Reshaping a minibinder against a Clostridium response regulator

The starting design is a 63-residue minibinder that lays its second helix across the strands and loops of its target, a LytR/AlgR family response regulator from Clostridium. Every structure and binding outcome here is a computed prediction, not a measurement.

Target sequence: MKILIEESPDNDDAELIIKCKSVNDEIQRIIDFIKLSDEKIIGFLNGDSYVVDPIKILYFESVDKKTFMYTEDKVYEISLRLYELEKKMSKYDFFRSSKSTIINISRIKKLSHKFNGKLEATLDNNEKILISRQYVSVIKEILGF

Starting binder: SYYYYYAYRYLRMNNGEDDDDDAGGEPDDEEELQMKAARYVRALEELGQFEELEAIRRAVEAQ

A model of the two together, with the target as the first chain:
């Protein structure tokens, strides 16, 4: 499969063009993945509702019956609970890192061992999230680490 | 930061009624609690939820 990428400051929206003889199961899975990537999550901030693309999300954290969604720039409150997020986001690279935290694996730039058997994930924005011991073996298997 | 840390810690330890927090895992240790509390306070400040911040302060003072 050939991939051509044309970057320009004038490109406001990404386009995907699939040139194929017919749509087979492999091409259909690519289409389905793109449609899921277009799903949005509603974040609440300063009394307003914002449509947030999952690719921009770094992590979710639940505390005191509230769920917060952290992006590079902003923090939002959302109406979904973590177990609902796990179902909704099951086809994205979100991973439960503790009982109260879900991280976007695709936004991890570094994993470091901690002396207490935990891992520390450094995200693209340089924030650090601890991965609790019970989840360490799972993420190591996922990443081949 | 001192008040927020202890209020968060007390709330989490005393209010383990949040179903989506209980995945059957170990409780957070001191380091995890500190980091999570800092993020929580930041979130409340950025979202302008000052009534929640005050409720945390009151909960700490009631100890």
């Amino acid at each position: 499969m050939k991939i051509l990428i044309e970057e320009s400051p004038d490109n406001d929206d990404a386009e995907l063009i699939i040139k194929c003889k017919s749509v087979n199961d492999e091409i259909q899975r690519i289409i389905d993945f793109i449609k899921l990537s277009d799903e949005k999550i509603i974040g609440f901030l300063n009394g307003d509702s914002y449509v947030v693309d999952p690719i921009k999300i770094l992590y979710f954290e639940s505390v005191d019956k509230k769920t917060f969604m952290y992006t590079e720039d902003k923090v939002y409150e959302i109406s979904l609970r973590l177990y609902e997020l796990e179902k909704k986001m099951s086809k994205y690279d979100f991973f439960r890192s503790s009982k109260s935290t879900i991280i976007n694996i695709s936004r991890i730039k570094k994993l470091s061992h901690k002396f207490n058997g935990k891992l520390e994930a450094t995200l693209d924005n340089n924030e650090k999230i601890l991965i609790s011991r019970q989840y360490v073996s799972v993420i190591k298997e996922i990443l081949g680490f | 930061s001192y008040y927020y840390y202890y209020a968060y810690r007390y709330l989490r330890m005393n209010n383990g009624e949040d179903d989506d927090d209980d995945a059957g895992g170990e409780p957070d240790d001191e380091e995890e609690l500190q980091m999570k509390a800092a993020r929580y306070v930041r979130a409340l400040e950025e979202l302008g939820q000052f009534e929640e911040l005050e409720a945390i302060r009151r909960a700490v003072e009631a100890q």

At one end of that helix, the binder's Glu31 and Glu32 pair with target Lys114 and Lys118. In the middle, binder Lys36 and Arg39 meet target Glu61, and farther along, binder Tyr40, Ala43 and Leu47 gather around target Phe68. Each replacement below is in the binder, and each variant is built on and compared with the best design so far.

Binder Asp18 pairs with target Arg81, Asp28 has no steady partner, and Gln49 hydrogen-bonds to target Lys66 and Glu77. Are D18E, D28P and Q49M a help, a hindrance or neither? Neither, really: predicted binding is about the same, so the starting design stays. The longer Glu18 adds a salt bridge to target Lys65, while Met49 trades its hydrogen bonds for packing against target Lys66. These changes may be minor or may cancel.

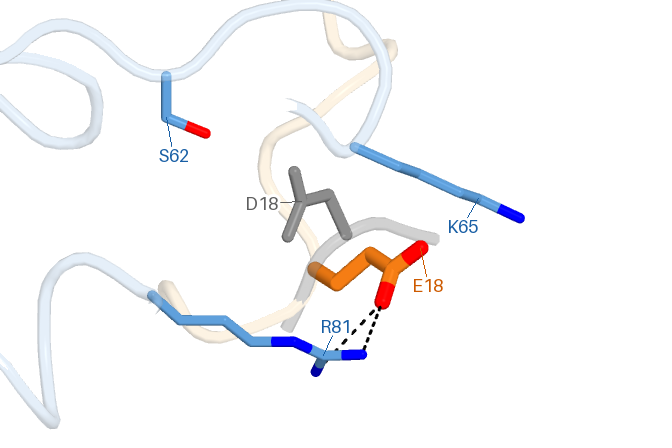
D18E near target Ser62, Lys65 and Arg81, with the old side chain gray, the new one orange and target residues blue. The close-ups each come from a single predicted structure, whose polar contacts are dashed; the text follows the consensus of the predictions, so the two can differ.

Binder Gly25 grazes target Gln134, Met35 rests on target Lys128 and Leu130, and Leu47 nestles among target Leu45, Phe68, Val75 and Tyr76. Would G25A, M35Q and L47F help or hurt? They are predicted to hurt. Gln35 hydrogen-bonds to the target backbone and Phe47 also reaches target Glu77, but binder Ala43 and Gln49 lose contacts. The bulkier ring may crowd its neighbors, or polar glutamine may suit the target's leucine less well.

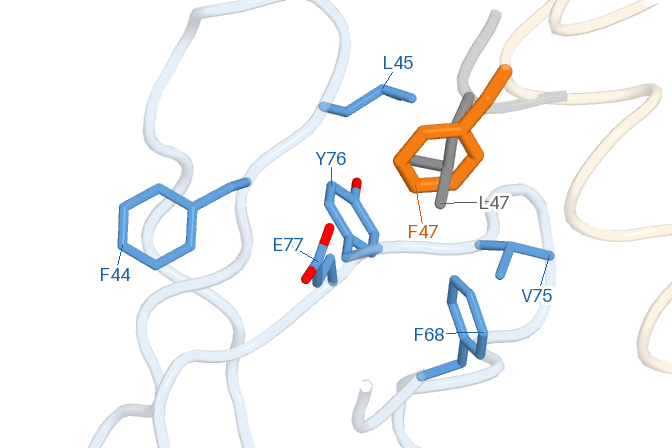
L47F among target Leu45, Phe68, Val75, Tyr76 and Glu77.

In the binder's long loop, Glu17 brushes target Lys65, and Glu26 forms a salt bridge with target Arg133 and a backbone hydrogen bond to target Gln134. With E17D and E26Q, would binding get stronger? No, it is expected to stay about the same, and neither is kept. Asp17 remains marginal and Gln26 has no lasting contact, suggesting that the lost bridge contributes little.

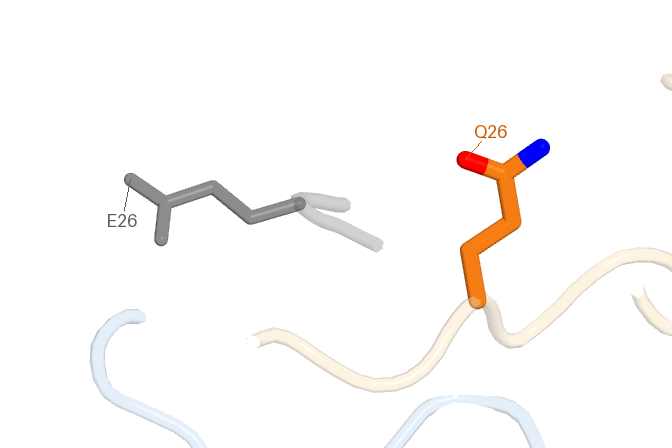
E26Q, with the old binder laid onto the new pose and no target residue close enough to draw.

Binder Lys36 lies against target Glu61 and hydrogen-bonds to target Ser98 and Ser100. Binder Arg39 pairs with the same glutamate, and Glu52 with target Lys66. Do K36E, R39E and E52M improve complementarity? No, predicted binding worsens greatly. The variant cannot be placed reliably, so its contacts are unknown. Repulsion is a plausible cause, since two acids replace two bases beside a target acid.

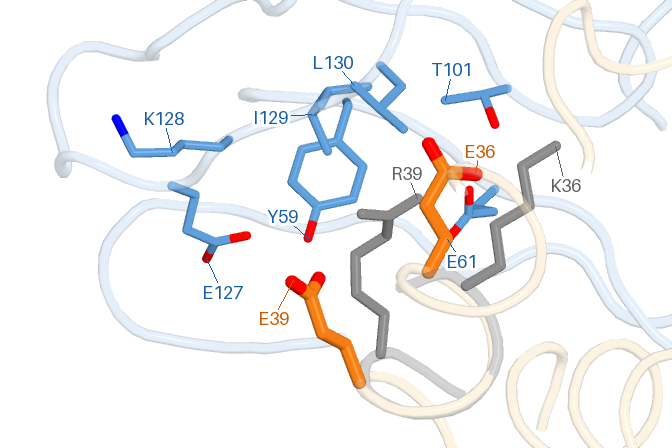
R39E and K36E laid onto the earlier pose, near target Tyr59, Glu61 and Glu127.

Binder Glu31 pairs with target Lys114 and leans on target Leu130, while Tyr40 covers target Val63 and Phe68. What is the verdict on E31F and Y40P? A large hindrance in the prediction, with no dependable bound arrangement. Proline lacks the backbone hydrogen a helix needs, and phenylalanine cannot form a salt bridge, so either could be responsible.

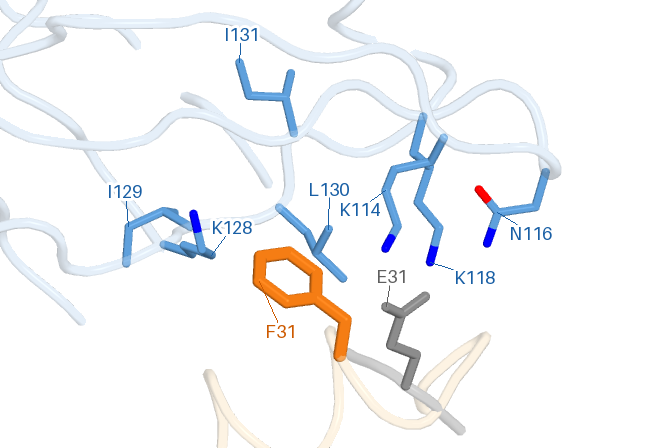
E31F laid onto the earlier pose, near target Lys114, Lys118 and Leu130.

Binder Glu46 rests on target Val75, and Glu52 sits between target Lys66, which attracts it, and Asp64, which repels it. Would E46R and E52L help or hurt the interaction? Hurt, as modelled. Arg46 still meets the valine, but Leu52 only skims the lysine. Lost charge pairing or the charge reversal at binder position 46 may matter, though loop contacts also rearrange.

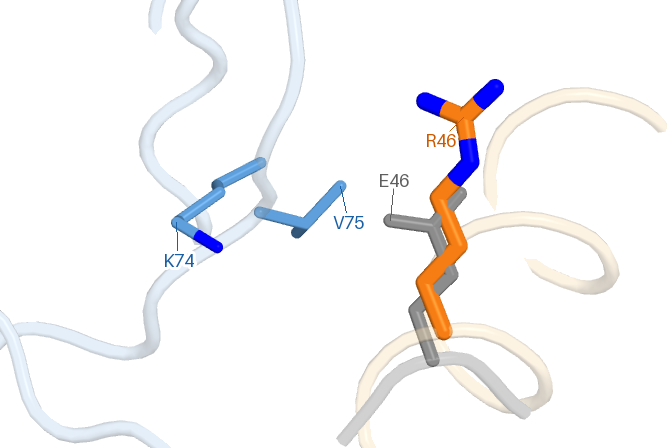
E46R beside target Lys74 and Val75.

Binder Asn15 has no regular partner, Gly24 grazes target Gln134, and Gln49 hydrogen-bonds to target Lys66 and Glu77. If the binder carried N15R, G24P and Q49M, would it bind more strongly? Yes, it is predicted to, and this becomes the best design so far. Arg15 stays unengaged, Pro24 brushes target Lys99, and Met49 lies along target Lys66. The contacts do not explain the gain, and Q49M has already appeared in a neutral variant. Perhaps proline usefully stiffens the loop.

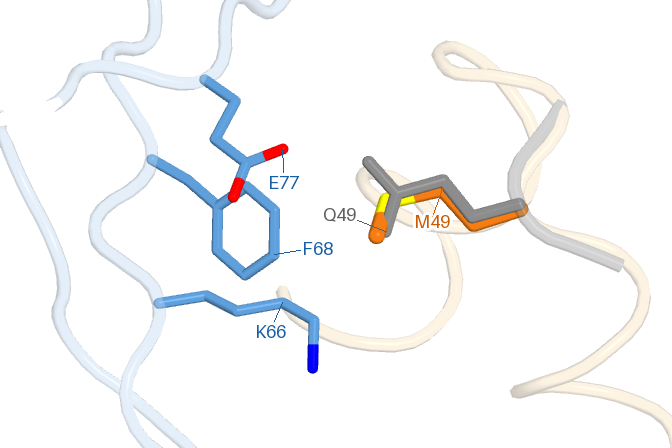
Q49M near target Lys66, Phe68 and Glu77.

Binder Ala43 fits against target Phe68 and Tyr70, while Leu44 just reaches that phenylalanine. Do A43E and L44P improve the fit? No, computed binding is far worse, and no trustworthy pose emerges. A larger, charged side chain probably fits poorly against the rings, and proline may also disrupt the helix.

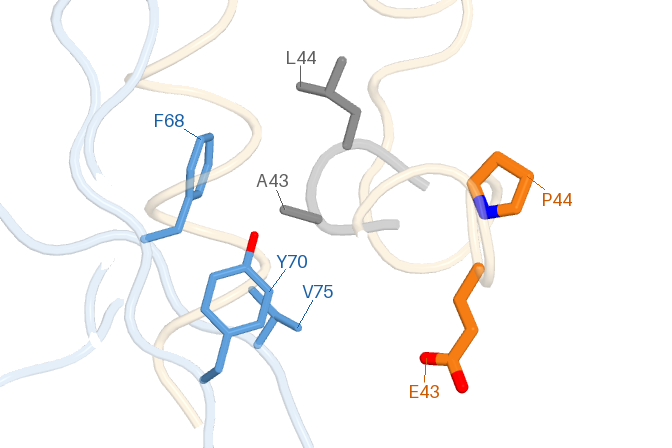
A43E and L44P laid onto the earlier pose, near target Phe68, Tyr70 and Val75.

Binder Pro24 lightly touches target Lys99, and Asp29 bonds with target Asn116 and Lys118. Are P24E and D29S a help, a hindrance or neither? A predicted hindrance. Glu24 only grazes target Gln134, Ser29 holds nothing steadily, and binder Glu31 loses target Lys114 and Leu130. A weakened acidic cluster or a more flexible loop could account for this.

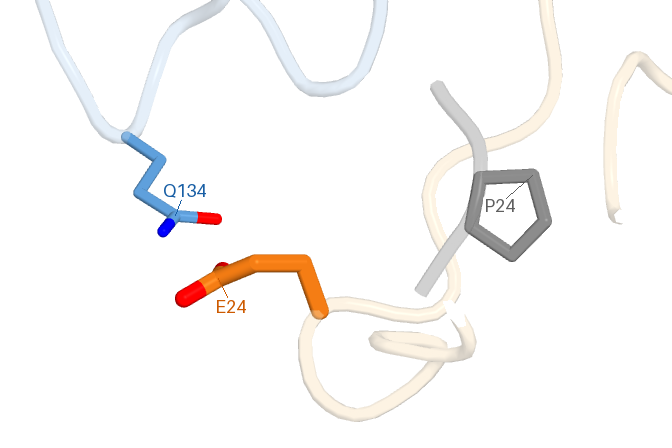
P24E near target Gln134, with the old binder laid onto the new pose.

Binder Ala43 and Leu47 cover the hydrophobic patch around target Phe68, and Met49 touches target Lys66. Would A43H, L47P and M49F help or hurt? The model says hurt, and the binder shifts. His43 meets target Phe68 and Val75, but Pro47 merely brushes target Asn46 and Phe49 finds no steady partner. Losing leucine's broad nonpolar contact is a likely contributor.

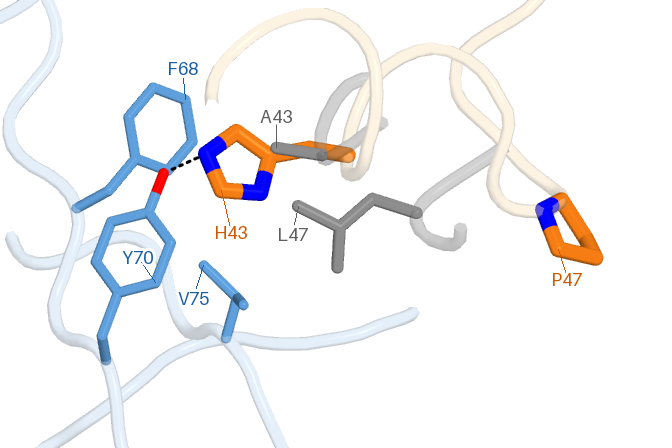
L47P and A43H near target Phe68, Tyr70 and Val75, with the old binder laid onto the new pose.

Binder Lys36 now hydrogen-bonds to target Ser98, Ser100 and Thr101, while Asp19 skims target Ser62 and Arg81, and Leu44 skims target Phe68. Would D19M, K36H and L44M strengthen binding? No, it is predicted to weaken sharply. Neither methionine engages, and His36 bonds to target Glu61 instead. Histidine, shorter and mostly neutral, probably cannot stand in for lysine among those hydroxyl-bearing residues.

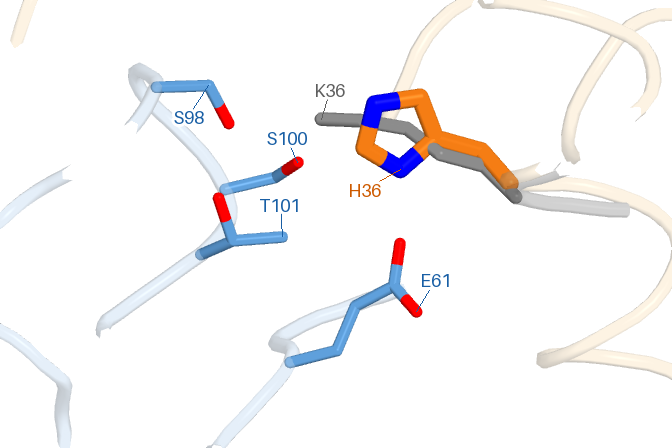
K36H near target Glu61, Ser98, Ser100 and Thr101.

Binder Asp18 pairs with target Lys65, and Gly25 grazes target Lys99. Binder Arg39 lies against target Tyr59 and Tyr70 and pairs with target Glu61. Do D18N, G25S and R39L improve complementarity? No, modelled binding is essentially unchanged, and they are not carried forward. Both salt bridges go, but Leu39 keeps both tyrosine contacts and a backbone hydrogen bond to target Tyr70. Packing may matter more than charge here, although new hydrogen bonds from binder Tyr10 could be compensating.

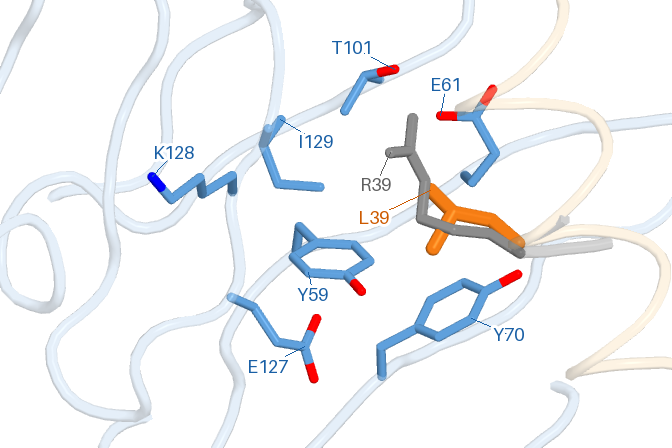
R39L near target Tyr59, Glu61 and Tyr70.

Binder Glu32 engages target Lys118, Leu130 and Ser132, while Ala43 sits on target Phe68 and Tyr70. What is the verdict on E32D and A43M? A major hindrance to predicted binding. The shorter Asp32 keeps only the salt bridge, Met43 touches only the phenylalanine, and binder Arg39 loses its hold on target Tyr70. This suggests too little reach at one site, too much bulk at the other, or both.

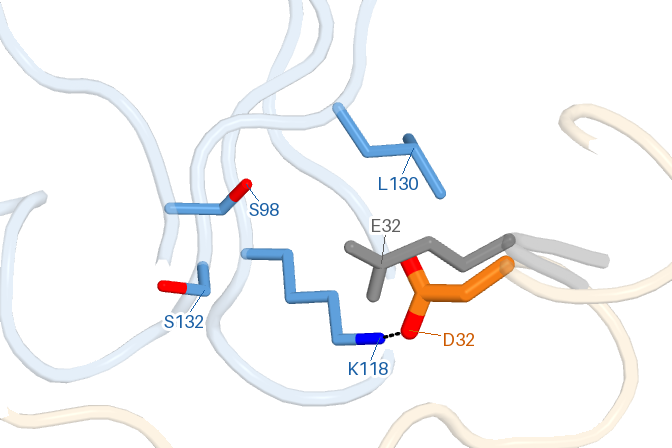
E32D near target Lys118, Leu130 and Ser132.

Tyr10, in the binder's first helix, rests on target Val63, while Gln34 in its second makes no lasting contact. Would Y10F and Q34M help or hurt? Help, by prediction, making this the best design so far. Phe10 lies against target Asp64, binder Leu11 and Lys36 meet target Val63, and binder Asp20 pairs with target Arg81. Met34 stays unengaged. Removing the hydroxyl may let the first helix settle differently, or methionine may steady the second.

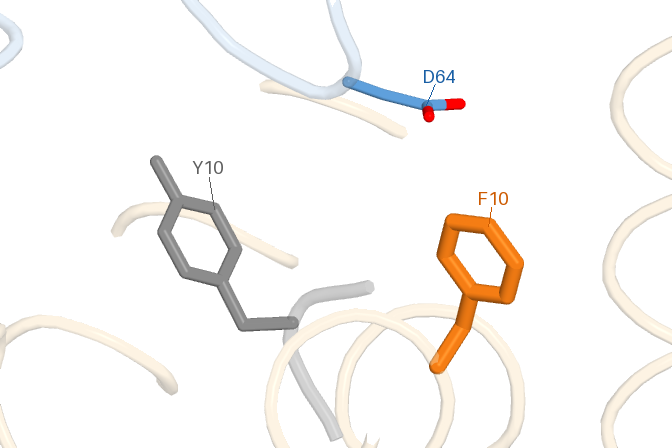
Y10F beside target Asp64, with the old binder laid onto the new pose.

Binder Asp21 brushes target Arg81, Glu31 bridges target Lys114 and Lys118, and Arg39 contacts target Tyr59, Glu61, Tyr70 and Ile129. With D21V, E31M and R39M, would binding get stronger? No, it is expected to become much weaker. Val21 finds target Tyr83 and Met39 retains both tyrosines, but Met31 disengages. Since an earlier variant tolerates leucine at position 39, the loss of binder Glu31 is the likelier cause.

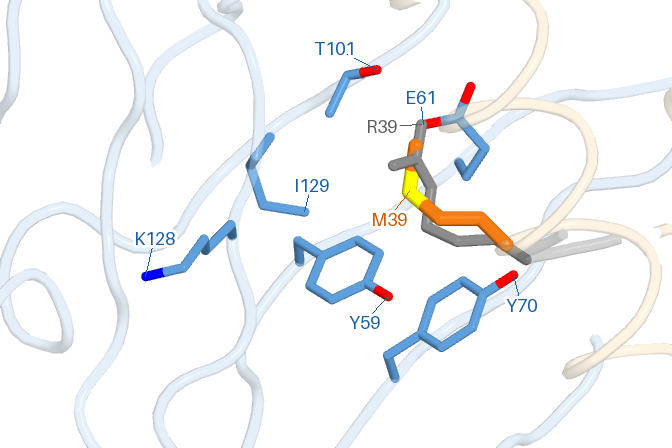
R39M near target Tyr59, Glu61, Tyr70 and Ile129.

Binder Lys36 touches target Val63 and Ser100. Binder Tyr40 covers target Val63 and Phe68 and hydrogen-bonds to target Asp64 and Lys66, while Arg42 meets target Tyr70 and Glu127. Do K36H, Y40T and R42Q improve the interface? No, computed binding is much poorer, with no reliable placement to inspect. Giving up two positive charges and a large ring probably removes too much at once.

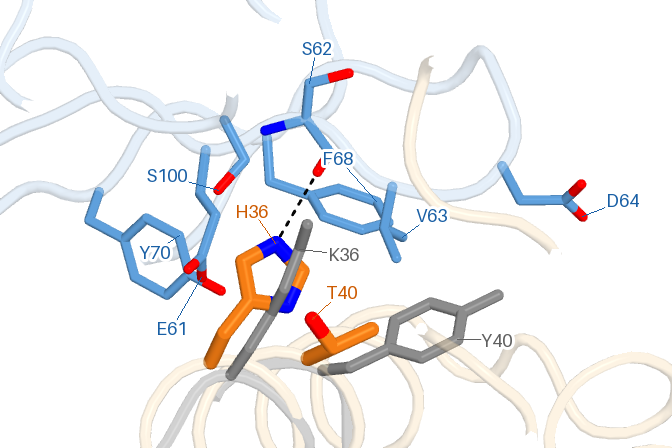
Y40T and K36H near target Glu61, Val63, Asp64, Phe68 and Ser100.

Binder Gly16 has no steady partner, and Glu52 pairs with target Lys66 close to target Asp64. Are G16D and E52R a help, a hindrance or neither? Neither, in the prediction, so they are not kept. Asp16 remains free, while Arg52 pairs with the aspartate but sits near the lysine. Either charge brings one attraction and one repulsion, which may explain the tie.

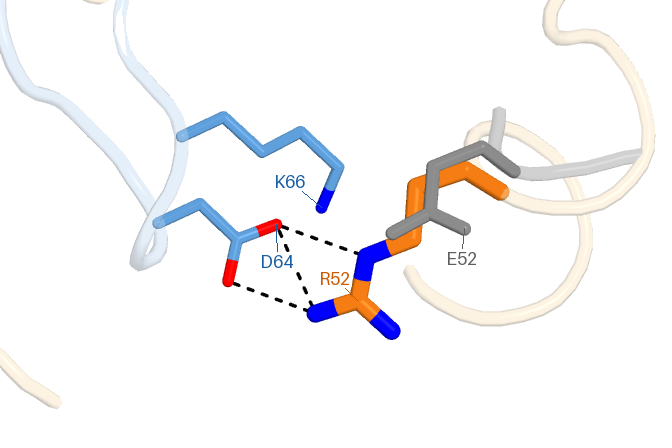
E52R beside target Asp64 and Lys66.

The best design overall carries Y10F, N15R, G24P, Q34M and Q49M. It is predicted to bind far better than the start, and its interface is modelled with confidence.

Final binder: SYYYYYAYRFLRMNRGEDDDDDAPGEPDDEEELMMKAARYVRALEELGMFEELEAIRRAVEAQ

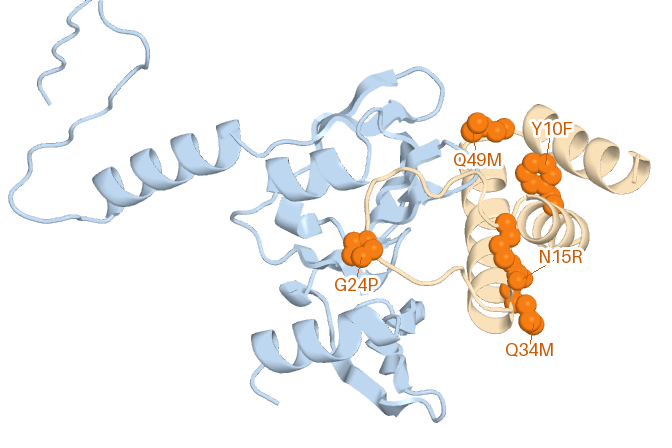
The final complex, with the target pale blue, the binder pale orange and side chains that differ from the start as orange spheres.

For this target, the predictions favor an unbroken second helix with its contact face preserved, and the gains come from changes around that face. Because replacements arrive in groups, each position's role is an inference. Acids at binder positions 29, 31 and 32 suit target Lys114 and Lys118, with glutamate's reach preferred at 32. Lysine at 36 suits the polar site around target Ser100, and methionine at 35 covers target Leu130. The patch around target Phe68 and Tyr70 appears to want tyrosine at 40, a small residue at 43 and leucine at 47, with arginine at 42 reaching target Glu127.

Binder position 39 can accept leucine that keeps the tyrosine packing, and position 52 tolerates either charge. The predictions disfavor variants with proline in the contact helix, acids facing target Glu61, histidine at 36, bulk at 43 or nonpolar residues at 31.